User: What surface does this minibinder cover on its target, an RNA 2',3'-cyclic phosphodiesterase from Eubacteriales?

Target: MRIFIGVDLPESLKSDIFQLEQKIQEQSNKGNWKPADSFHITLRFLGEIEETEVKSIAEGLRSEIKGFKPFSLNLKGGGTFDAKGEEQSNIRVLWLGVDGDLKALNRLYFQTECVLDALCYPRDHREYTPHITLGQSIKLKGGLNTLAPYFKTLNSSFEVTAVTIFISEVVSGKRSYRPIERIEF

Starting binder: MRFYREVYLRRISLEEFRRIKREASERPDLQIKTLPSPEPGYLIVVIGDRAYHVRNGDVEEFRLVPLQ

Predicted structure:
Amino acid sequence: MRIFIGVDLPESLKSDIFQLEQKIQEQSNKGNWKPADSFHITLRFLGEIEETEVKSIAEGLRSEIKGFKPFSLNLKGGGTFDAKGEEQSNIRVLWLGVDGDLKALNRLYFQTECVLDALCYPRDHREYTPHITLGQSIKLKGGLNTLAPYFKTLNSSFEVTAVTIFISEVVSGKRSYRPIERIEF
Amino acid sequence: MRFYREVYLRRISLEEFRRIKREASERPDLQIKTLPSPEPGYLIVVIGDRAYHVRNGDVEEFRLVPLQ
């Protein structure tokens, strides 16, 4: 099973993000854009693991985050990973940023990594950058800075109350993300 | 970013900044983040614990210091 651990988003927020994504698509010549039901904040991607390992991860998360207090985040800004070319118009990953109780989010990330370390999964040594991916392999019509106004249009707040294990699967030739475990705080 | 404040370090040449980016892109443990700005020609590029404010060929390097 191809899985990741993350924070799911409210449906109304996913709809708002999708409307913004569609406007940014109009400023683009090409891209692999996320469908509305796929928006999330990743904590850890795990790749291929066995179903019994998923159960162990879920039980470890349930124990580790028991009594974790709900906290608020809000959308704030955006950016890229690996923008290239003239005016930074060739983008590997385009994302929305988050703000709010970033200390709580960082603790949730750290506790998630602790569970995975105890289960002997290799640590990810990259600096954690919380974000919501909008799309990949994007070619903008203009430069990256033409997107700055769009990143100011959403600052909606939302409450984080759970950590979720998602399965990443191909359905009818398309990558789809489905919640398989929701671990409430 | 929201966990950090910027501490000014130095001004560097555009050539030196391009070298820093190239070296970082060869490191699998690093990500190069580019943040758009409303100001044309102004970008913020984040690599590890460094932020680079790139404006019209001028590059200022900052260290990202964790907030308590």

Expert: It covers the target's strand residues Thr80, Phe81 and Trp95, loops bearing Gln88 and Glu127, and helical patches around Leu102 and Leu144. All structures and outcomes here are computed, not measured. Each candidate makes swaps in the best binder so far, the parent sequence.

User: Binder Ser37 has a backbone hydrogen bond with the target's Asn145, which Glu39 grazes. What are Ser37 to Asp and Glu39 to Met likely to do to binding?

Expert: Likely diminish it greatly. The model cannot place this candidate reliably. Moving a negative charge closer to the target's helix may hurt, but neither swap is isolated.

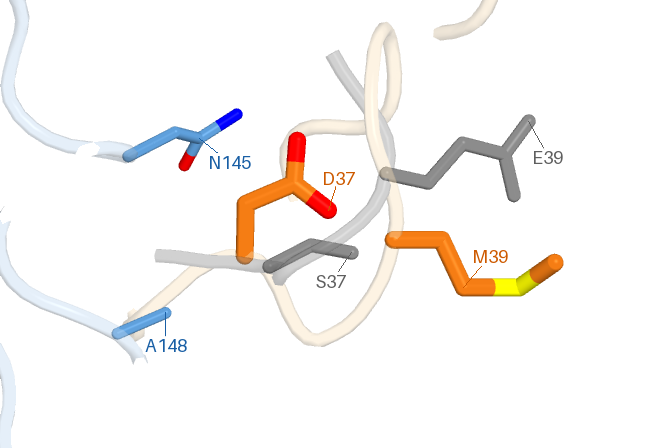
Ser37 to Asp and Glu39 to Met on the parent's pose near target Asn145 and Ala148, with old side chains gray, new ones orange and target residues blue. Dashes in these pictures mark polar contacts in a single prediction; the text counts only contacts that most of the models share.

User: Binder Arg2 forms a salt bridge with the target's Asp99 and touches Leu102, while Leu35 rests on the target's Trp95. Do Arg2 to Asn and Leu35 to Lys reduce predicted binding?

Expert: Yes, sharply, and no dependable complex emerges. Asparagine cannot form that salt bridge, and lysine puts a charge where a greasy side chain meets an aromatic ring. Either could matter.

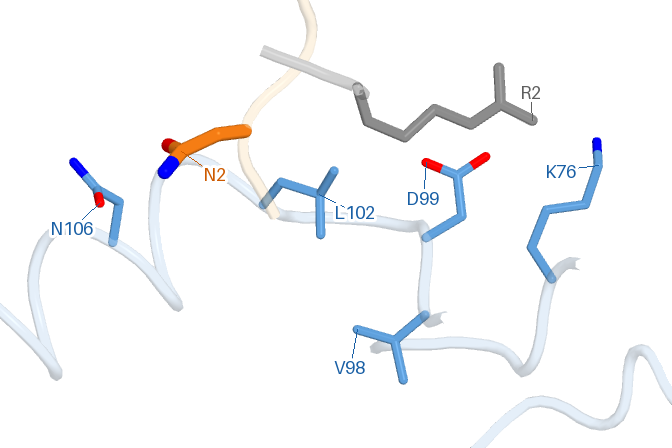
Arg2 to Asn on the parent's pose, near target Asp99 and Leu102.

User: Binder Thr34 pairs its backbone with the target's Thr80 and touches Leu144. Would Thr34 to Leu, with Arg2 to Glu at the salt bridge, make a weaker binder?

Expert: Yes, a much weaker one is predicted, with no settled placement. Glutamate could repel the target's Asp99, and leucine lacks threonine's hydroxyl and strand-favoring shape.

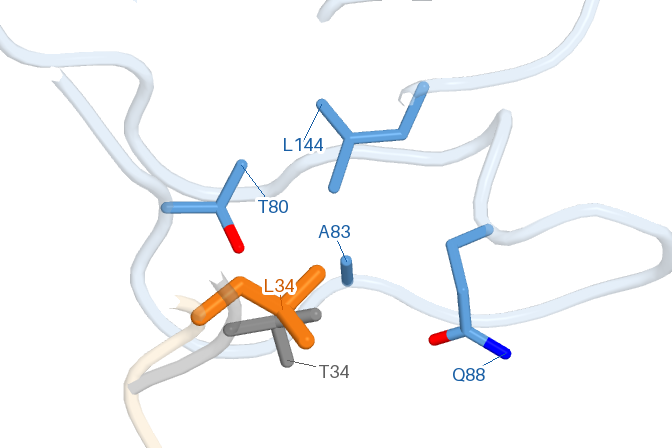
Thr34 to Leu on the parent's pose, near target Thr80, Gln88 and Leu144.

User: Binder Asp29 brushes the target's Arg126, while Lys33 lies against its Phe81 and hydrogen-bonds to Thr129. Assume Asp29 to Lys and Lys33 to Gly are introduced. Is binding predicted to drop?

Expert: Yes, steeply, and the docking becomes uncertain. Glycine removes the contacting side chain and probably loosens the strand, while Lys29 may repel the target's arginine.

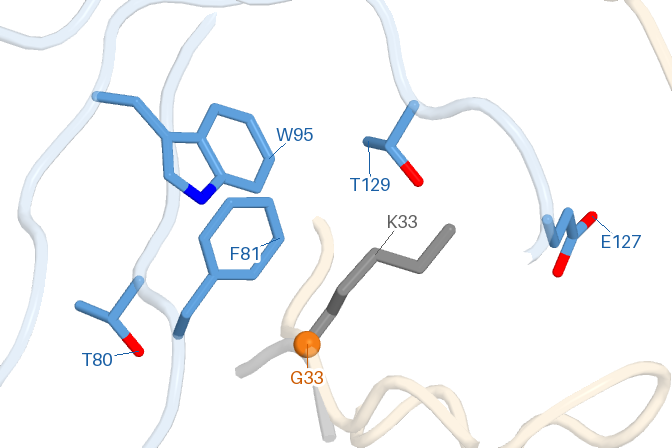
Lys33 to Gly on the parent's pose, near target Phe81, Trp95 and Thr129.

User: Binder Ser37 has its backbone bond to the target's Asn145, and Leu67 has no lasting contact. What are Ser37 to Thr and Leu67 to Glu likely to do?

Expert: Likely enhance binding, so this becomes the parent sequence. Thr37 keeps the bond and Glu67 stays off the target. Binder Met1 gains the target's Leu105, Asn106 and Tyr128, while Arg2 and Phe3 each give up some contact. The swapped residues' own contacts don't explain the gain.

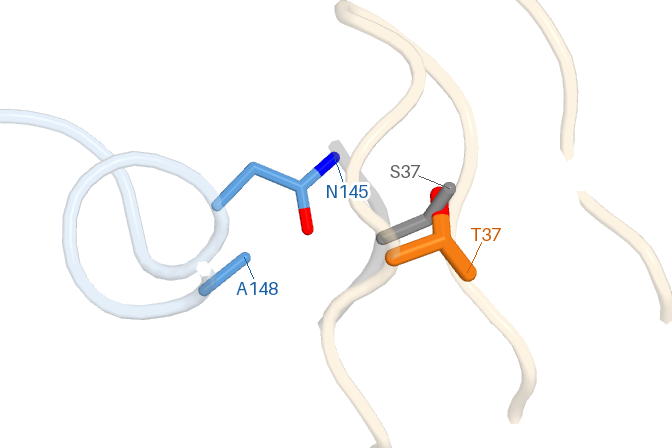
Ser37 to Thr, beside target Asn145 and Ala148.

User: Binder Lys21 hydrogen-bonds to the target's Gln88, and Pro38 skims Ala148. Do Lys21 to Leu and Pro38 to Ser reduce predicted binding?

Expert: Yes, heavily, leaving no trustworthy pose. Leucine cannot make that hydrogen bond, and serine may slacken a loop that proline stiffens. This pair cannot separate the effects.

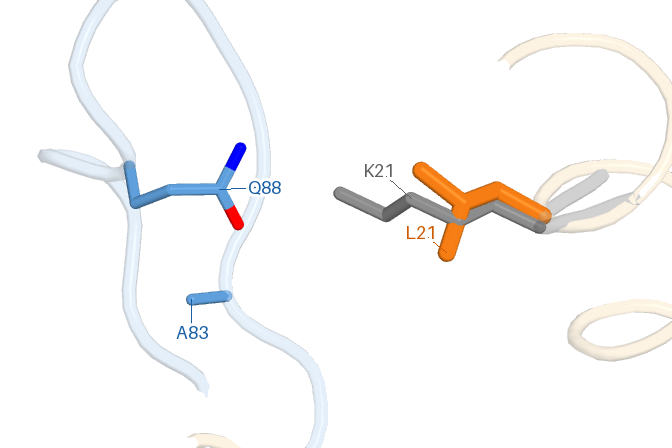
Lys21 to Leu on the parent's pose, near target Ala83 and Gln88.

User: Binder Pro36 touches the target's Leu144 and Phe151, and Thr37 bonds to Asn145. Would Pro36 to Ile and Thr37 to Ser weaken binding?

Expert: No, it is predicted to be stronger, and both swaps carry forward. Ile36 pairs its backbone with the target's Gly78 and nestles among Gly79, Leu144, Leu147, Ala148 and Phe151. Unlike proline, isoleucine has a backbone NH to donate, so it plausibly extends the strand pairing while filling a hydrophobic pocket. The restored Ser37 only grazes the target's Ala148.

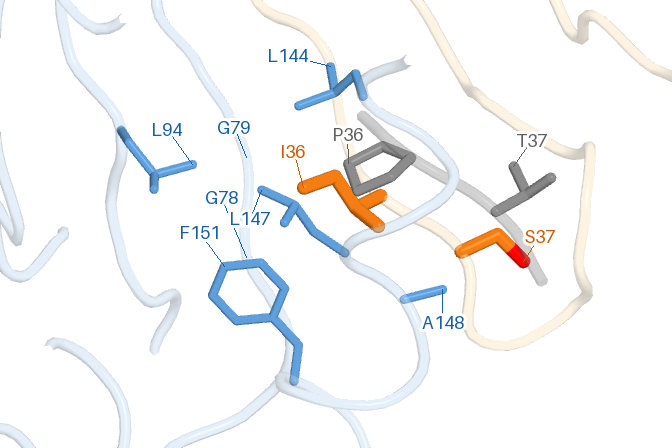
Pro36 to Ile and Thr37 to Ser, among target Gly78, Leu144, Leu147, Ala148 and Phe151.

User: Binder Ile32 touches and backbone-pairs with the target's Asp82, and Leu35 sits on Trp95. Assume Ile32 to Asn and Leu35 to Phe. Is binding predicted to drop?

Expert: Yes, a long way, with no credible arrangement. Both residues lie along the paired stretch, where asparagine may disfavor an extended backbone and a rigid ring may not fit.

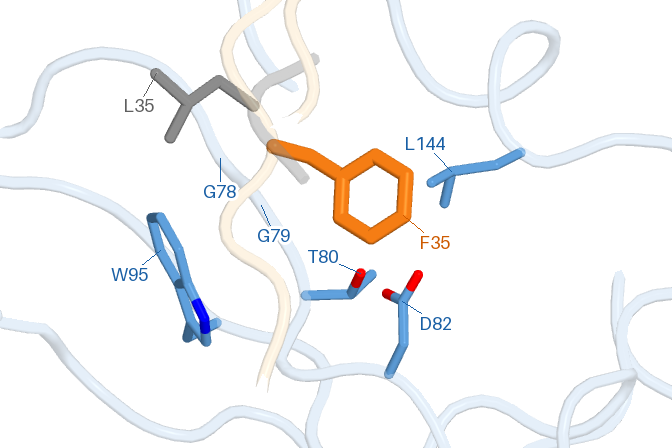
Leu35 to Phe on the parent's pose, near target Gly78, Gly79 and Trp95.

User: Binder Tyr4 hydrogen-bonds to the target's Glu127, and Pro28 brushes Arg126. What are Tyr4 to His and Pro28 to Gly likely to do?

Expert: Likely diminish binding. His4 still bonds to the target's Glu127, but Gly28 loses touch, and binder Met1, Arg2 and Ile32 shed some packing despite new hydrogen bonds elsewhere. Added loop flexibility is a possible cause.

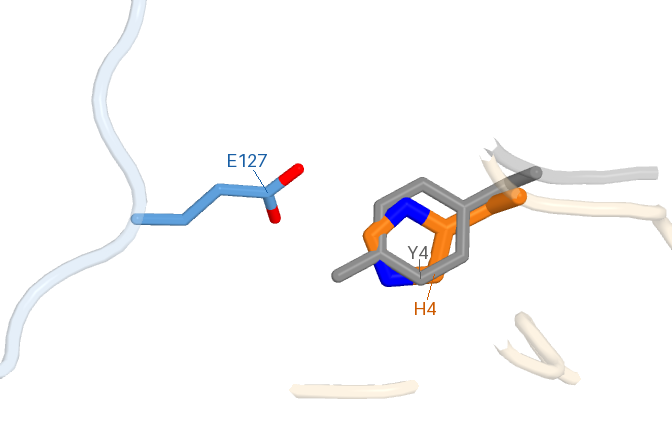
Tyr4 to His, beside target Glu127.

User: Binder Val7 has no steady contact, and Lys21 now forms a salt bridge with the target's Asp82. Do Val7 to Glu and Lys21 to Leu reduce predicted binding?

Expert: No, they increase it, giving a new parent sequence. Glu7 stays clear, Leu21 leans on the target's Gln88, and binder Thr34 gains a hydrogen bond to that glutamine. Leucine may help position it. The earlier loss with Leu21 therefore probably reflects Ser38 or the different parent.

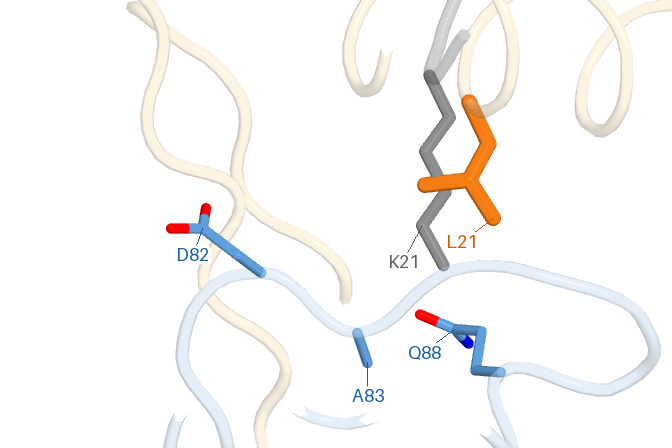
Lys21 to Leu, near target Asp82, Ala83 and Gln88.

User: Binder Leu21 meets the target's Gln88, and Pro38 meets Lys152. Would Leu21 to Lys and Pro38 to Phe make a weaker binder?

Expert: Yes, far weaker in the prediction. Phe38 reaches the target's Phe151 as well as Lys152, but Lys21 merely skims Asp82. Losing leucine's packing or proline's rigidity may outweigh the added contact.

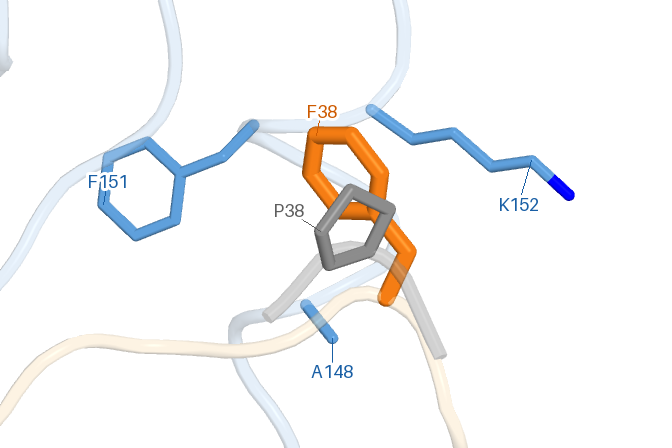
Pro38 to Phe, near target Ala148, Phe151 and Lys152.

User: Binder Thr34 bonds to the target's Thr80 and Gln88, while Glu39 makes no lasting contact. Assume Thr34 to Ile and Glu39 to Asp. Is binding predicted to drop?

Expert: Yes, greatly. Ile34 keeps the backbone pairing and touches the target's Gln88 and Leu144, but the hydrogen bond to Gln88 disappears, as does binder Leu21's contact there. Asp39 stays off the target, so the missing hydroxyl is the likelier cause.

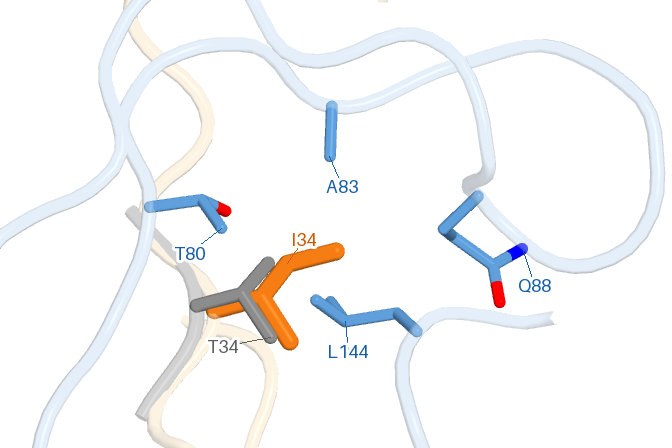
Thr34 to Ile, among target Thr80, Gln88 and Leu144.

User: Binder Ile32 holds the target's Asp82 through its backbone, and Leu35 rests on Trp95. What are Ile32 to His and Leu35 to Phe likely to do?

Expert: Likely diminish binding severely, with no reliable pose. Phe35 again accompanies a large loss, suggesting crowding, though each time position 32 changes too.

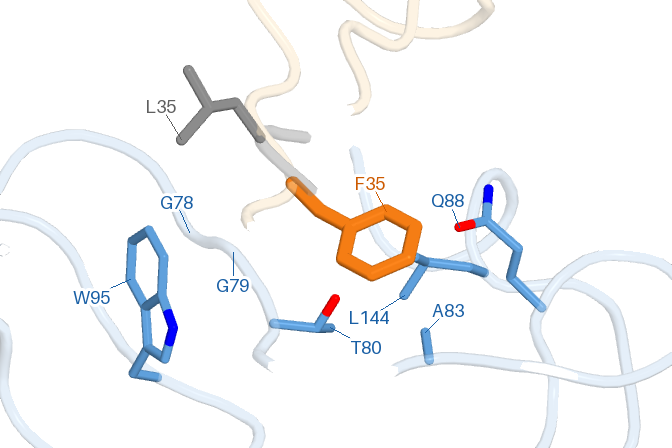
Leu35 to Phe on the parent's pose, near target Gly79, Thr80 and Trp95.

User: Binder Ile36 fills the pocket by the target's Phe151, and Leu43 touches Leu144 and Asn145. Do Ile36 to Val and Leu43 to Tyr reduce predicted binding?

Expert: Yes, they reduce it. Val36 keeps the backbone pairing but no longer reaches the target's Gly79 or Leu147. Tyr43 trades the helix for the target's Gln88, which binder Leu21 loses. Both swaps appear to thin the hydrophobic packing.

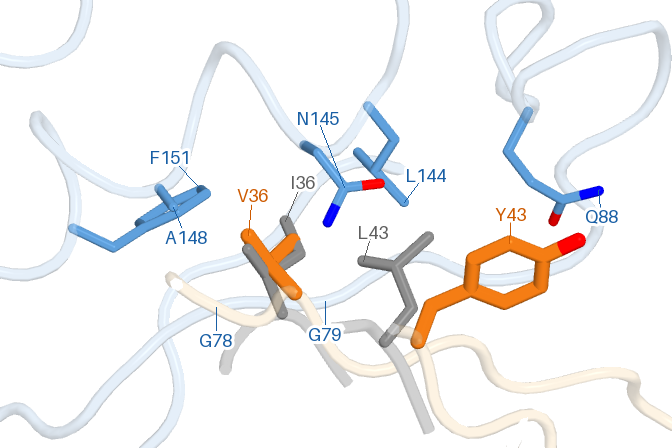
Ile36 to Val and Leu43 to Tyr, near target Gly78, Gln88, Leu144 and Phe151.

User: Binder Tyr4 bonds to the target's Glu127, and Leu35 lies on Trp95. Would Tyr4 to Arg and Leu35 to Met weaken binding?

Expert: Not weaker, just about equivalent in the prediction, so the parent sequence stays. Arg4 forms a salt bridge with the target's Glu127, while Met35 only brushes Gly78, Gly79 and Trp95. Either both are tolerated or a gain offsets a loss.

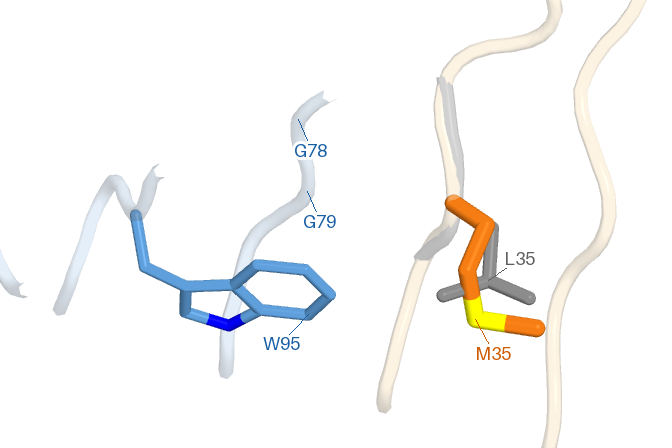
Leu35 to Met, near target Gly78, Gly79 and Trp95.

User: Take the same binder Tyr4, and Ile32 with its backbone bonds to the target's Asp82. Assume Tyr4 to Lys and Ile32 to Asn. Is binding predicted to drop?

Expert: Yes, drastically, and the placement is uncertain. Positive charge at position 4 seems acceptable with arginine, so suspicion falls on Asn32, which also features in an earlier large loss.

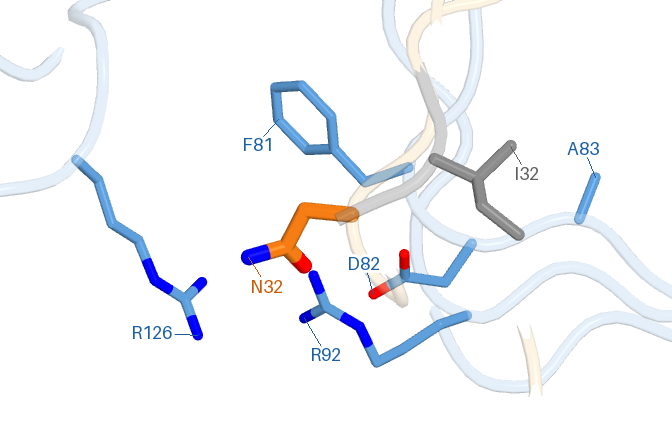
Ile32 to Asn on the parent's pose, near target Phe81, Asp82 and Ala83.

User: Binder Phe3 touches the target's Leu102, and Leu21 touches Gln88. What are Phe3 to Tyr and Leu21 to Phe likely to do?

Expert: Likely little, and neither is kept. Tyr3 hydrogen-bonds to the backbone of the target's Leu102, and Phe21 spreads across Ala83, Lys84 and Gln88. Both sites seem to have room, without the pair gaining from it.

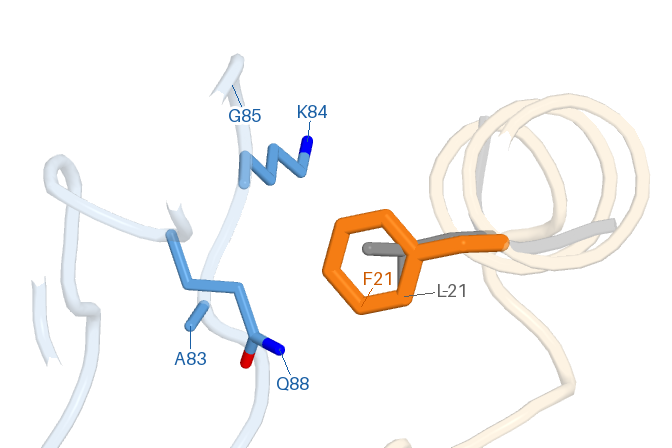
Leu21 to Phe, near target Ala83, Lys84 and Gln88.

User: Binder Arg2 now lies against the target's Glu127 with a backbone bond, and Ile32 bonds to Asp82. Do Arg2 to Asn and Ile32 to Ala reduce predicted binding?

Expert: Yes, they reduce it. Asn2 adds a hydrogen bond to the target's Glu127, but Ala32 touches Asp82 and Ala83 without the backbone bonds. Binder Gln31 and Lys33 also lose packing, suggesting that this end of the paired stretch slips.

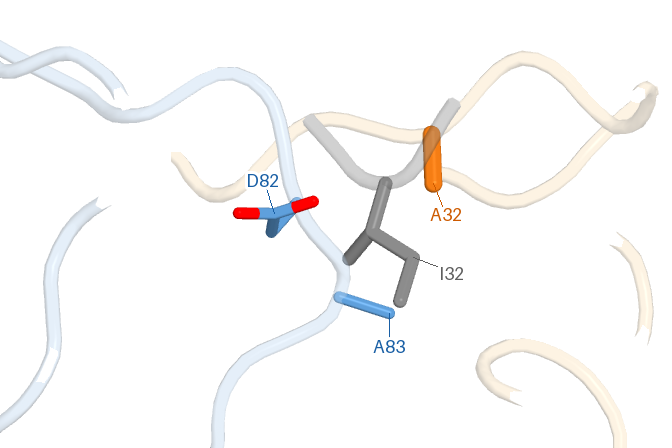
Ile32 to Ala, beside target Asp82 and Ala83.

User: Which design comes out best?

Expert: The parent sequence carrying Val7 to Glu, Lys21 to Leu, Pro36 to Ile and Leu67 to Glu. It is predicted to bind far better than the start, with a confidently modelled interface.

Final binder: MRFYREEYLRRISLEEFRRILREASERPDLQIKTLISPEPGYLIVVIGDRAYHVRNGDVEEFRLVPEQ

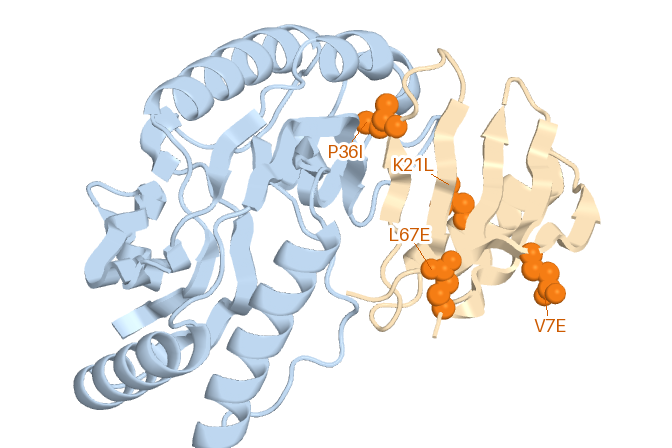
The final complex, with the target pale blue, the binder pale orange and side chains that differ from the start as orange spheres.

User: What does this target want from a binder?

Expert: The predictions favor an extended stretch, binder positions 32 to 36, whose backbone pairs with the target's Asp82, Thr80 and Gly78. Along it they favor isoleucine at 32, lysine at 33 reaching Phe81 and Thr129, threonine at 34 bonding to Gln88, leucine or perhaps methionine at 35 over Trp95, and isoleucine at 36 filling the pocket by Leu147 and Phe151.

Around that core, they favor binder Pro38, Leu43 against the target's helix, a hydrophobic residue at 21 beside the target's Gln88, and tyrosine or arginine at 4 facing its Glu127.

They disfavor replacing the binder's Ile32, Thr34 or Pro38, putting glycine at 33, placing lysine or phenylalanine at 35, and shrinking Ile36. Since every candidate combines swaps, each preference for a single position remains an inference.